# Fitting a helical minibinder to Group-specific protein

How can a helical protein cover a surface that mixes oily side chains, charged groups and exposed backbone? The site on Group-specific protein, the target here, poses this problem. Its strands present aromatic and aliphatic groups, while neighboring loops add glycines and acidic residues.

Target sequence, possibly a single domain: MAKTYKTERGLKTALKKVLGEESKASENGTMSKGFLMFPVEKDKKYRVVMIGEDGFPSSLNSAQLETLEEDFGAQRFVDTLFKKECLFVEINLEVSK

Starting binder, 85 residues: SSMENVIEFLEGLASVIESSPELSNYVVKFLKKVVEEARKRGYSEKDVKELERLTEETAKALKEGNYKEAKKLIERVIEILERNL

Backbone model:
């Protein structure tokens, strides 16, 4: 059963345990390896993307996807069925009791 | 990754640039990579030139702290990418 999170900070803390550190920008314009969260404003949803060693988006592996789906209630964000890569997942915060 | 993934990532960057200005230099570097990829994929010379112009204008807007304009310019980049899918 998926855990629920009430705040972006709480979700981010939990994601660190699964995905490692959050990606951070440098003055040089590089991004460190890690995850980023993008809010989907209307519904308290977040899209999560991994940044790879090269500083650009990388795919989530199947173990990461399974954990995100099972533990975070994440849904794969897919715009085509022919793509095997999953760059983003969507995670909903609990909006009310 | 496919250009669809680039579009989704750019949508994400555009959505947060106003609240996360520390991403400014990364956005410019990423847009330069997008122009390179568009050229490799055989986008028309007209579209590549427009992507280059939009990248330069985005860099200028970000340097000036005009994040609303930068967001609009990134959205224009996305439109060009979408019509080339």
């Amino acid at each position: 059963m998926a855990k629920t999170y009430k705040t972006e900070r709480g979700l981010k803390t939990a994601l660190k345990k699964v995905l490692g550190e959050e990606s951070k920008a440098s003055e040089n314009g590089t991004m460190s390896k890690g995850f980023l969260m993008f809010p989907v404003e209307k519904d308290k949803k977040y899209r999560v993307v991994m940044i790879g060693e090269d500083g650009f988006p990388s795919s989530l592996n199947s173990a990461q996807l399974e954990t995100l789906e099972e533990d975070f209630g994440a849904q794969r964000f897919v715009d085509t069925l022919f793509k095997k890569e999953c760059l983003f997942v969507e995670i909903n915060l609990e909006v009310s009791k | 990754s496919s250009m669809e993934n680039v579009i989704e990532f750019l949508e994400g960057l555009a959505s947060v640039i106003e609240s996360s200005p520390e991403l400014s230099n990364y956005v410019v570097k990423f847009l330069k990579k997008v122009v390179e990829e568009a050229r490799k994929r055989g986008y028309s010379e007209k579209d590549v030139k427009e992507l280059e112009r939009l990248t330069e204008e985005t860099a200028k807007a970000l340097k000036e702290g005009n994040y609303k304009e930068a967001k609009k310019l990134i959205e224009r980049v996305i439109e060009i990418l979408e019509r080339n899918l």

All structures and outcomes are computed predictions rather than measurements. Each candidate is made from the baseline, the best design so far, and compared with it. Changes always refer to the binder.

## Helix 1 and the target's strands

The first candidate combines F9->M and L13->W in helix 1 with K29->E in helix 2, and the predicted effect on binding is strongly unfavorable. In the baseline, F9 lies against target L36, F38, V49, I51, P57 and F88, L13 meets target F38, and K29 hydrogen-bonds to the backbone of target N28. The candidate cannot be placed reliably, so no single change can be blamed.

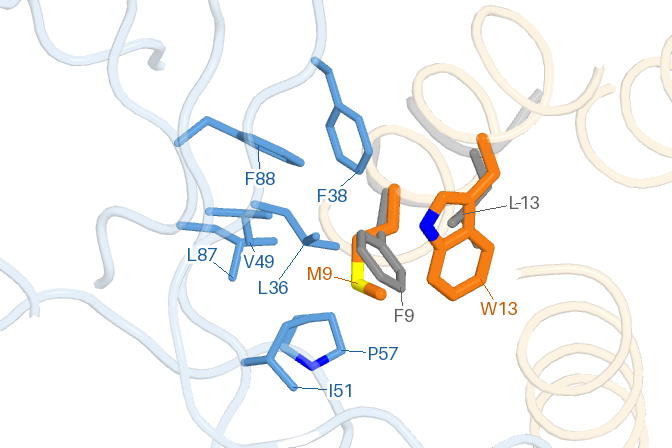
F9->M and L13->W are overlaid on the baseline pose near target L36, F38 and F88, with old side chains gray, new ones orange and target residues blue. Throughout, dashed lines are the polar contacts of just the one model drawn; the text counts only contacts that most of the models share.

With E8->Q, F9->I and S15->A, all in helix 1, predicted binding goes down. Glutamine removes a charge near target D79, and S15 only grazes target P39. Losing the broad ring of F9 may be the cost, but the pose is too uncertain to tell.

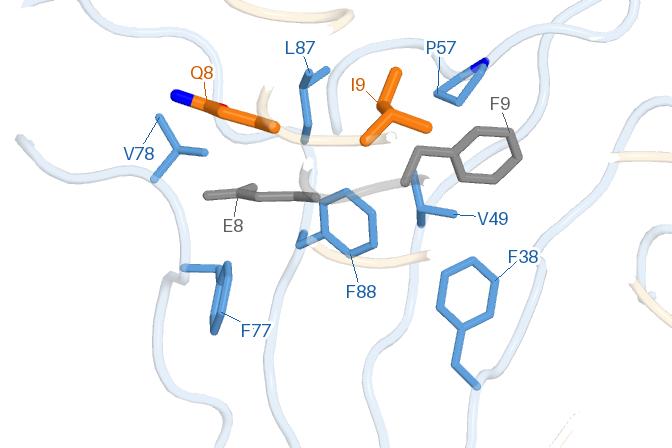
F9->I and E8->Q are shown with target F38, V49, F77 and F88.

L13->F alone is expected to make the binder stick less tightly. Leucine rests on target F38, and a rigid ring may fit there less easily, though no dependable pose emerges.

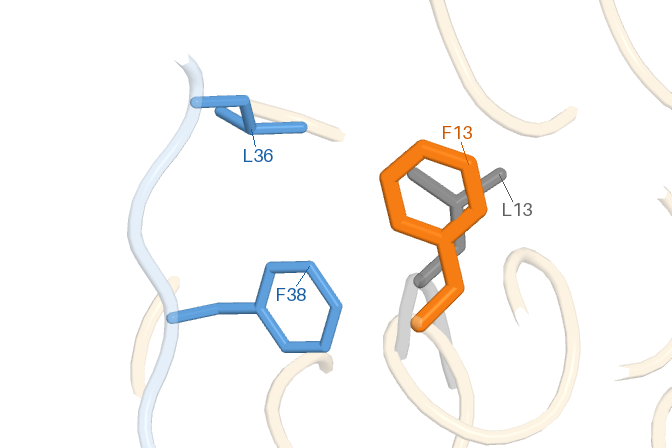
L13->F is shown with target L36 and F38.

## Helix 2 and the target's loops

For E8->P, Y26->W and K33->S, the prediction is unfavorable. Baseline Y26 lies along target G29, T30 and M31 and hydrogen-bonds to the backbone of target G55, while K33 leans on target F56. Tryptophan lacks the hydroxyl, serine has little reach, and proline may distort helix 1. The unresolved pose leaves all these explanations open.

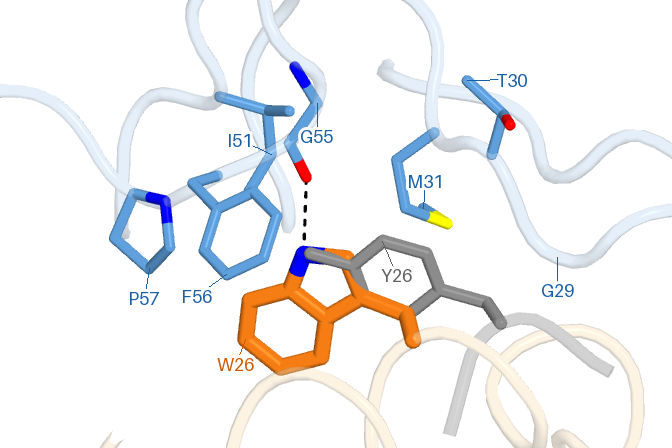
Y26->W is shown with target G29, T30, M31 and G55.

With E11->M, L23->F and K33->M, predicted binding stays about level. F23 extends leucine's contact with target M31 to A25 and L36, M33 keeps the contact with target F56, and position 11 has no steady partner either way. The wider contact brings no net gain, and the baseline stands.

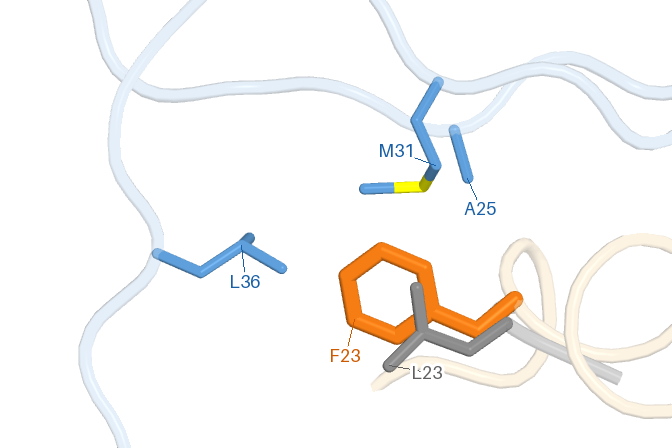
L23->F is shown with target A25, M31 and L36.

## Around the target's F38 and F88

F9->W alone is expected to make the binder stick far less tightly. No trustworthy pose remains. The hydrophobic patch between target L36 and F88 probably accommodates phenylalanine's shape better than a larger double ring.

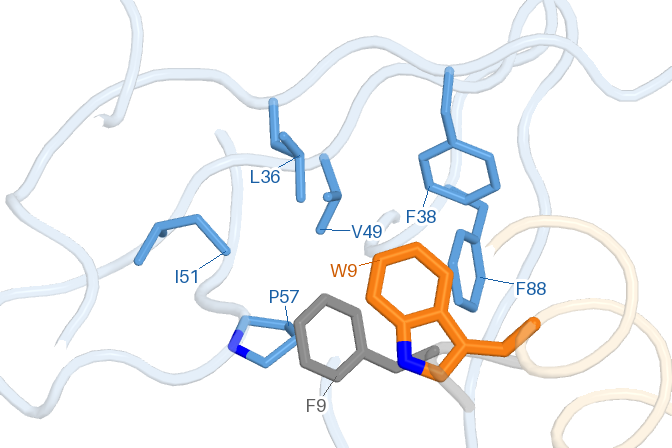
F9->W is shown with target L36, F38, V49, I51, P57 and F88.

For E8->V, the prediction is strongly favorable. Glutamate lies on target F77 and F88 with its charge close to target D79. Valine keeps both aromatic contacts, adds target R47 and removes the like-charge pairing. A compact nonpolar group appears to suit this spot, and the candidate becomes the baseline.

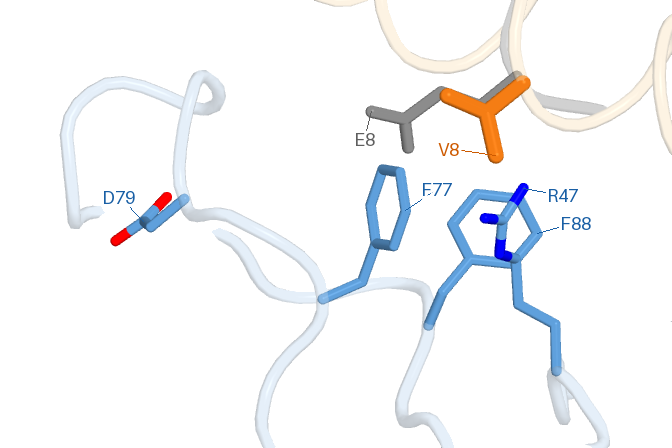
E8->V is shown with target R47, F77, D79 and F88.

With V8->L, E11->Y and G12->Y, predicted binding falls sharply. L8 loses target R47, and Y11 gives up the salt bridge that E11 makes to that arginine in the new baseline. Y12 reaches target L36 and F38, but the pose shifts and binder L13 and V16 lose their contacts. Bulk in place of glycine may push the helix aside.

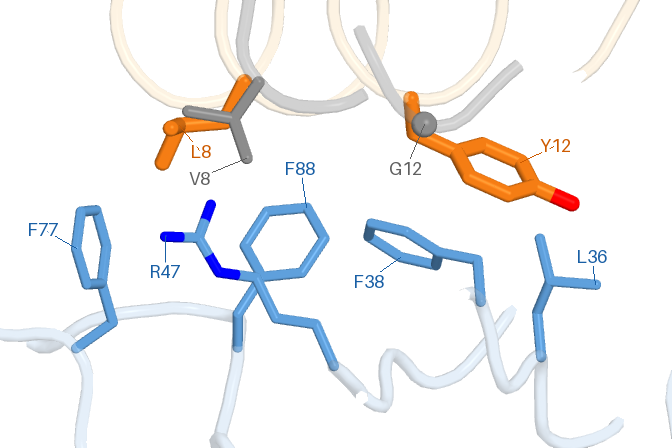
V8->L and G12->Y are shown with target L36, F38, R47, F77 and F88.

Together, N5->I, F9->T and K29->F are expected to loosen the binder's hold. I5 adds target V49 and P57 to asparagine's contact with L87, but T9 retains only target P57. F29 trades the backbone hydrogen bond for packing on target T30 and G55. In the shifted pose, the new contacts seem unable to repay the losses.

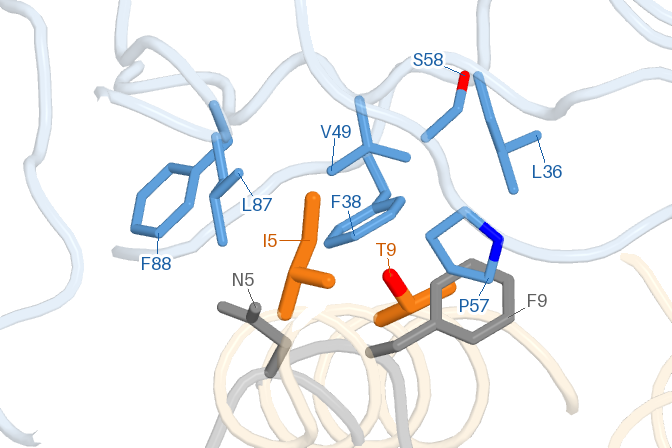
F9->T and N5->I are shown with target F38, V49, P57, L87 and F88.

For G12->K, the predicted effect is strongly unfavorable. Glycine just brushes target F38, and the lysine variant has no convincing pose. A long, charged side chain may lack room here, consistent with the shift in the Y12 candidate.

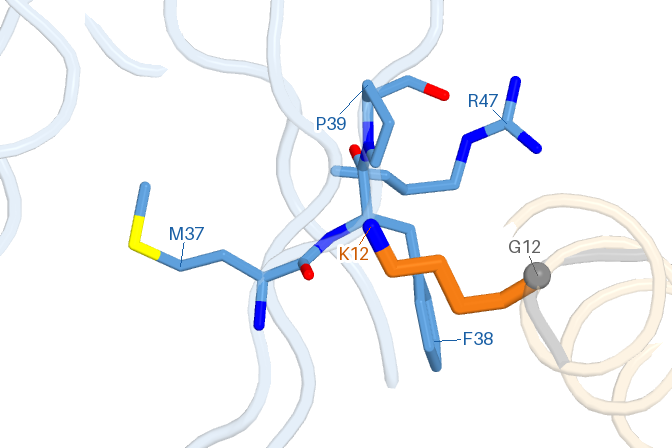
G12->K is overlaid on the baseline pose near target F38, P39 and R47.

## The amino terminus and the helix faces

With S1->M, S19->E and K29->R, predicted binding goes up. Serine only skims target L81 and F82, whereas M1, in the terminal loop, settles on target P57 and L87. Binder N5 also gains target F88. Position 19 still has no steady partner, and R29 loses lysine's hydrogen bond, keeping only light contact. Methionine's nonpolar packing is a plausible source of the gain, though it is not isolated. All three changes enter the baseline.

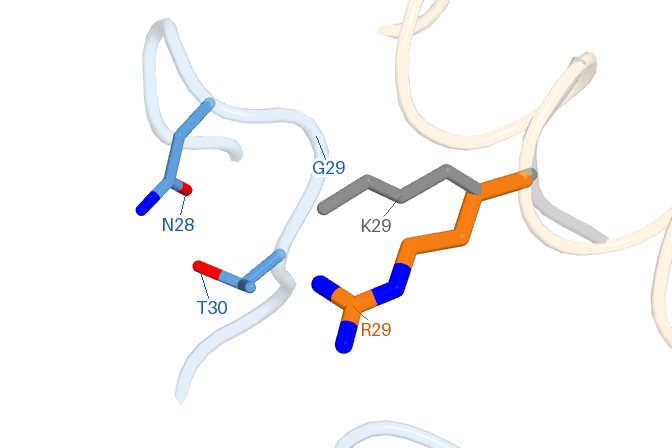
K29->R is shown with target N28, G29 and T30.

V8->A is expected to make the binder stick less tightly. Alanine keeps target F88 but loses R47 and F77, and a new hydrogen bond from binder S2 to target D79 does not compensate. Valine therefore seems to contribute packing as well as charge removal.

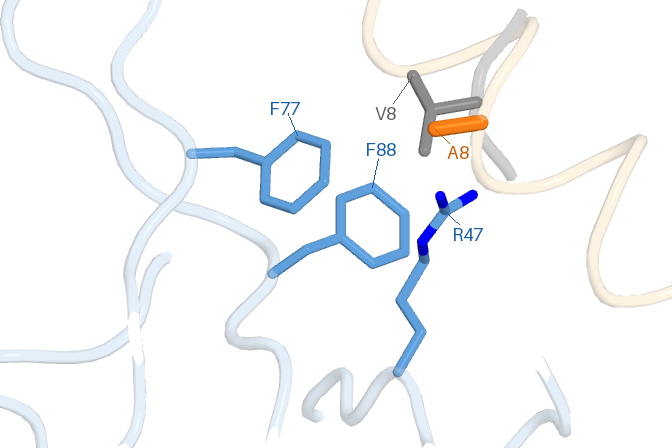
V8->A is shown with target R47, F77 and F88.

For N5->S, Y26->E and R29->E, the prediction is strongly unfavorable. Serine shortens a side chain that meets target L87 and F88, while Y26's ring, which now also touches target F56, gives way to a charge. Both new glutamates would lie near a loop carrying target E27 and might be repelled, but the placement is uncertain.

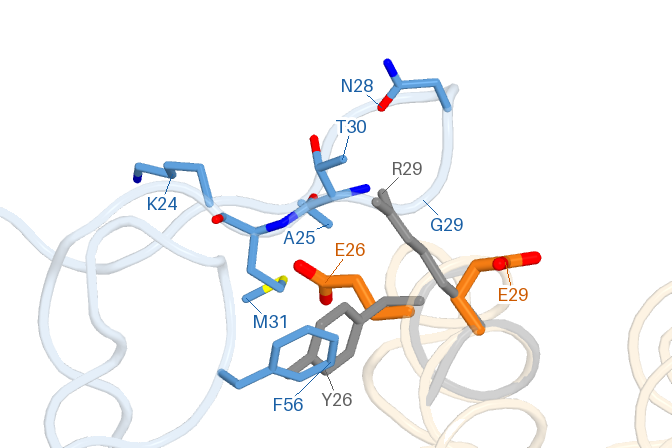
Y26->E and R29->E are overlaid on the baseline pose near target N28, G29, M31 and F56.

With N5->K, G12->Q and V16->E, predicted binding drops steeply. K5 gains a salt bridge to target E85 and a hydrogen bond to target S59. However, Q12 adds bulk against target F38 and F88, E16 puts a charge where valine meets target F38 and P39, and binder M1 and V8 lose contacts. The polar gains apparently cannot offset the disturbed packing.

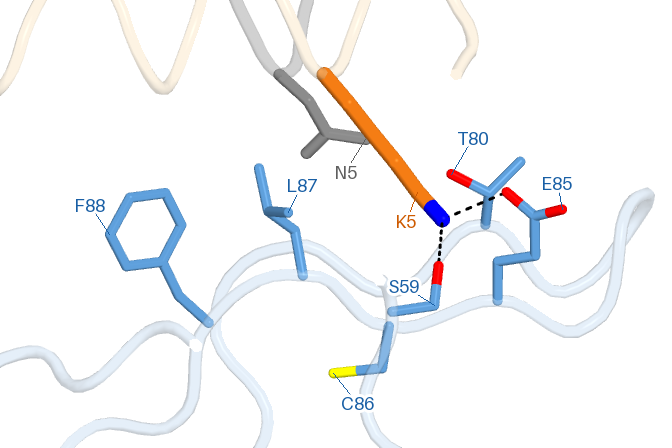
N5->K is shown with target S59, E85, L87 and F88.

L13->F, made on the current baseline, is expected to weaken binding greatly. The ring still touches target F38, but binder M1, N5 and V8 lose target L87, F88 and F77, respectively. Extra bulk here may unseat the start of the helix, which would also fit the earlier result for this change.

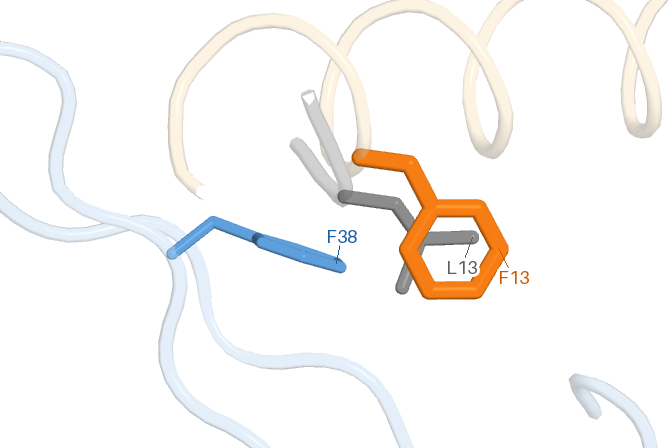
L13->F is shown with target F38.

For V8->D, F9->W and E22->L, the predicted effect is strongly unfavorable. No reliable pose is found. Aspartate restores a negative charge where valine meets target F77 and F88, and tryptophan repeats a change that fares poorly alone. E22, in helix 2, has only glancing contact with target A25.

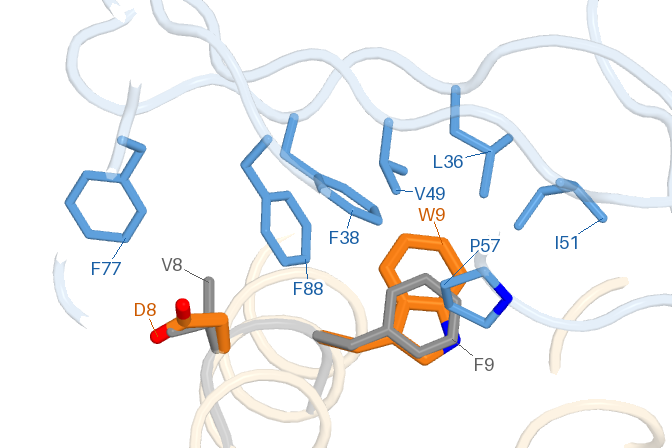
F9->W and V8->D are overlaid on the baseline pose near target F38, F77 and F88.

With M1->K, E4->W and Y26->Q, predicted binding declines sharply. Lysine brings charge to methionine's place on target P57 and L87, and glutamine removes the ring lying along the target's loops. E4 has no steady partner to lose. Without a dependable pose, the effects cannot be separated.

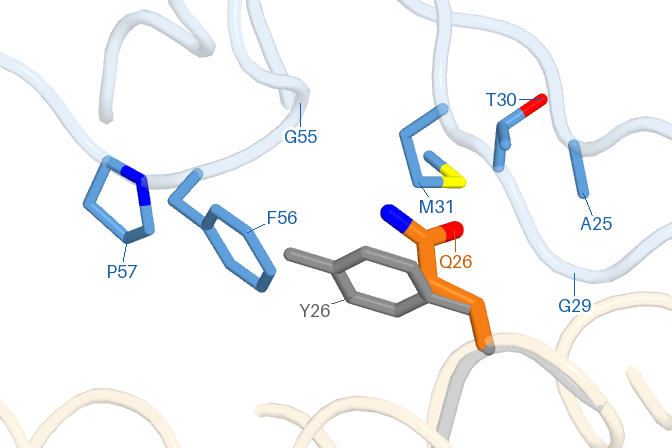
Y26->Q is shown with target G29, T30, M31, G55 and F56.

## What the target wants from a binder

The best design carries S1->M, E8->V, S19->E and K29->R. It has a confidently modelled interface and is predicted to bind far better than the start.

Final sequence: MSMENVIVFLEGLASVIEESPELSNYVVRFLKKVVEEARKRGYSEKDVKELERLTEETAKALKEGNYKEAKKLIERVIEILERNL

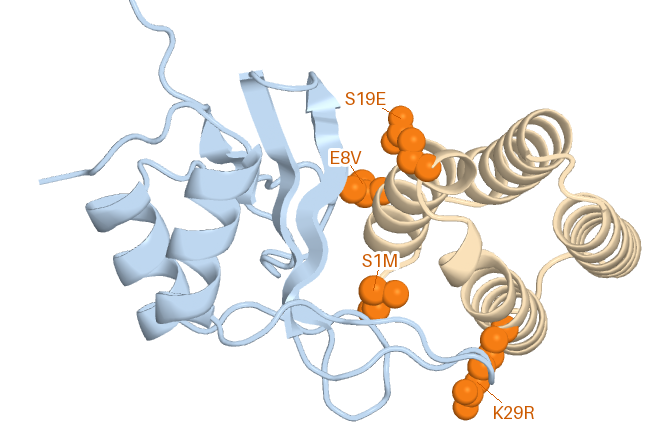
The final complex shows the target in pale blue and the binder in pale orange, with side chains that differ from the start as orange spheres.

The predictions favor closely fitted nonpolar side chains along helix 1: phenylalanine at 9 on the target's hydrophobic strands, valine at 8 against target R47, F77 and F88, and leucine at 13 on target F38. Glycine at 12 appears to allow a close approach. With less direct evidence, they favor methionine at 1 on target P57 and L87, and valine at 16 on target F38 and P39.

On helix 2, Y26 supplies both a ring and a backbone hydrogen bond, although it is never changed alone. Binder N25 hydrogen-bonds to the backbone of target E27, F30 covers target F56, and positions 23 and 33 appear to tolerate other nonpolar groups.

The predictions argue against larger rings at 9 or 13, a long side chain at 12, and acidic or undersized residues at 8. They favor keeping this packing intact over adding contacts that disturb it.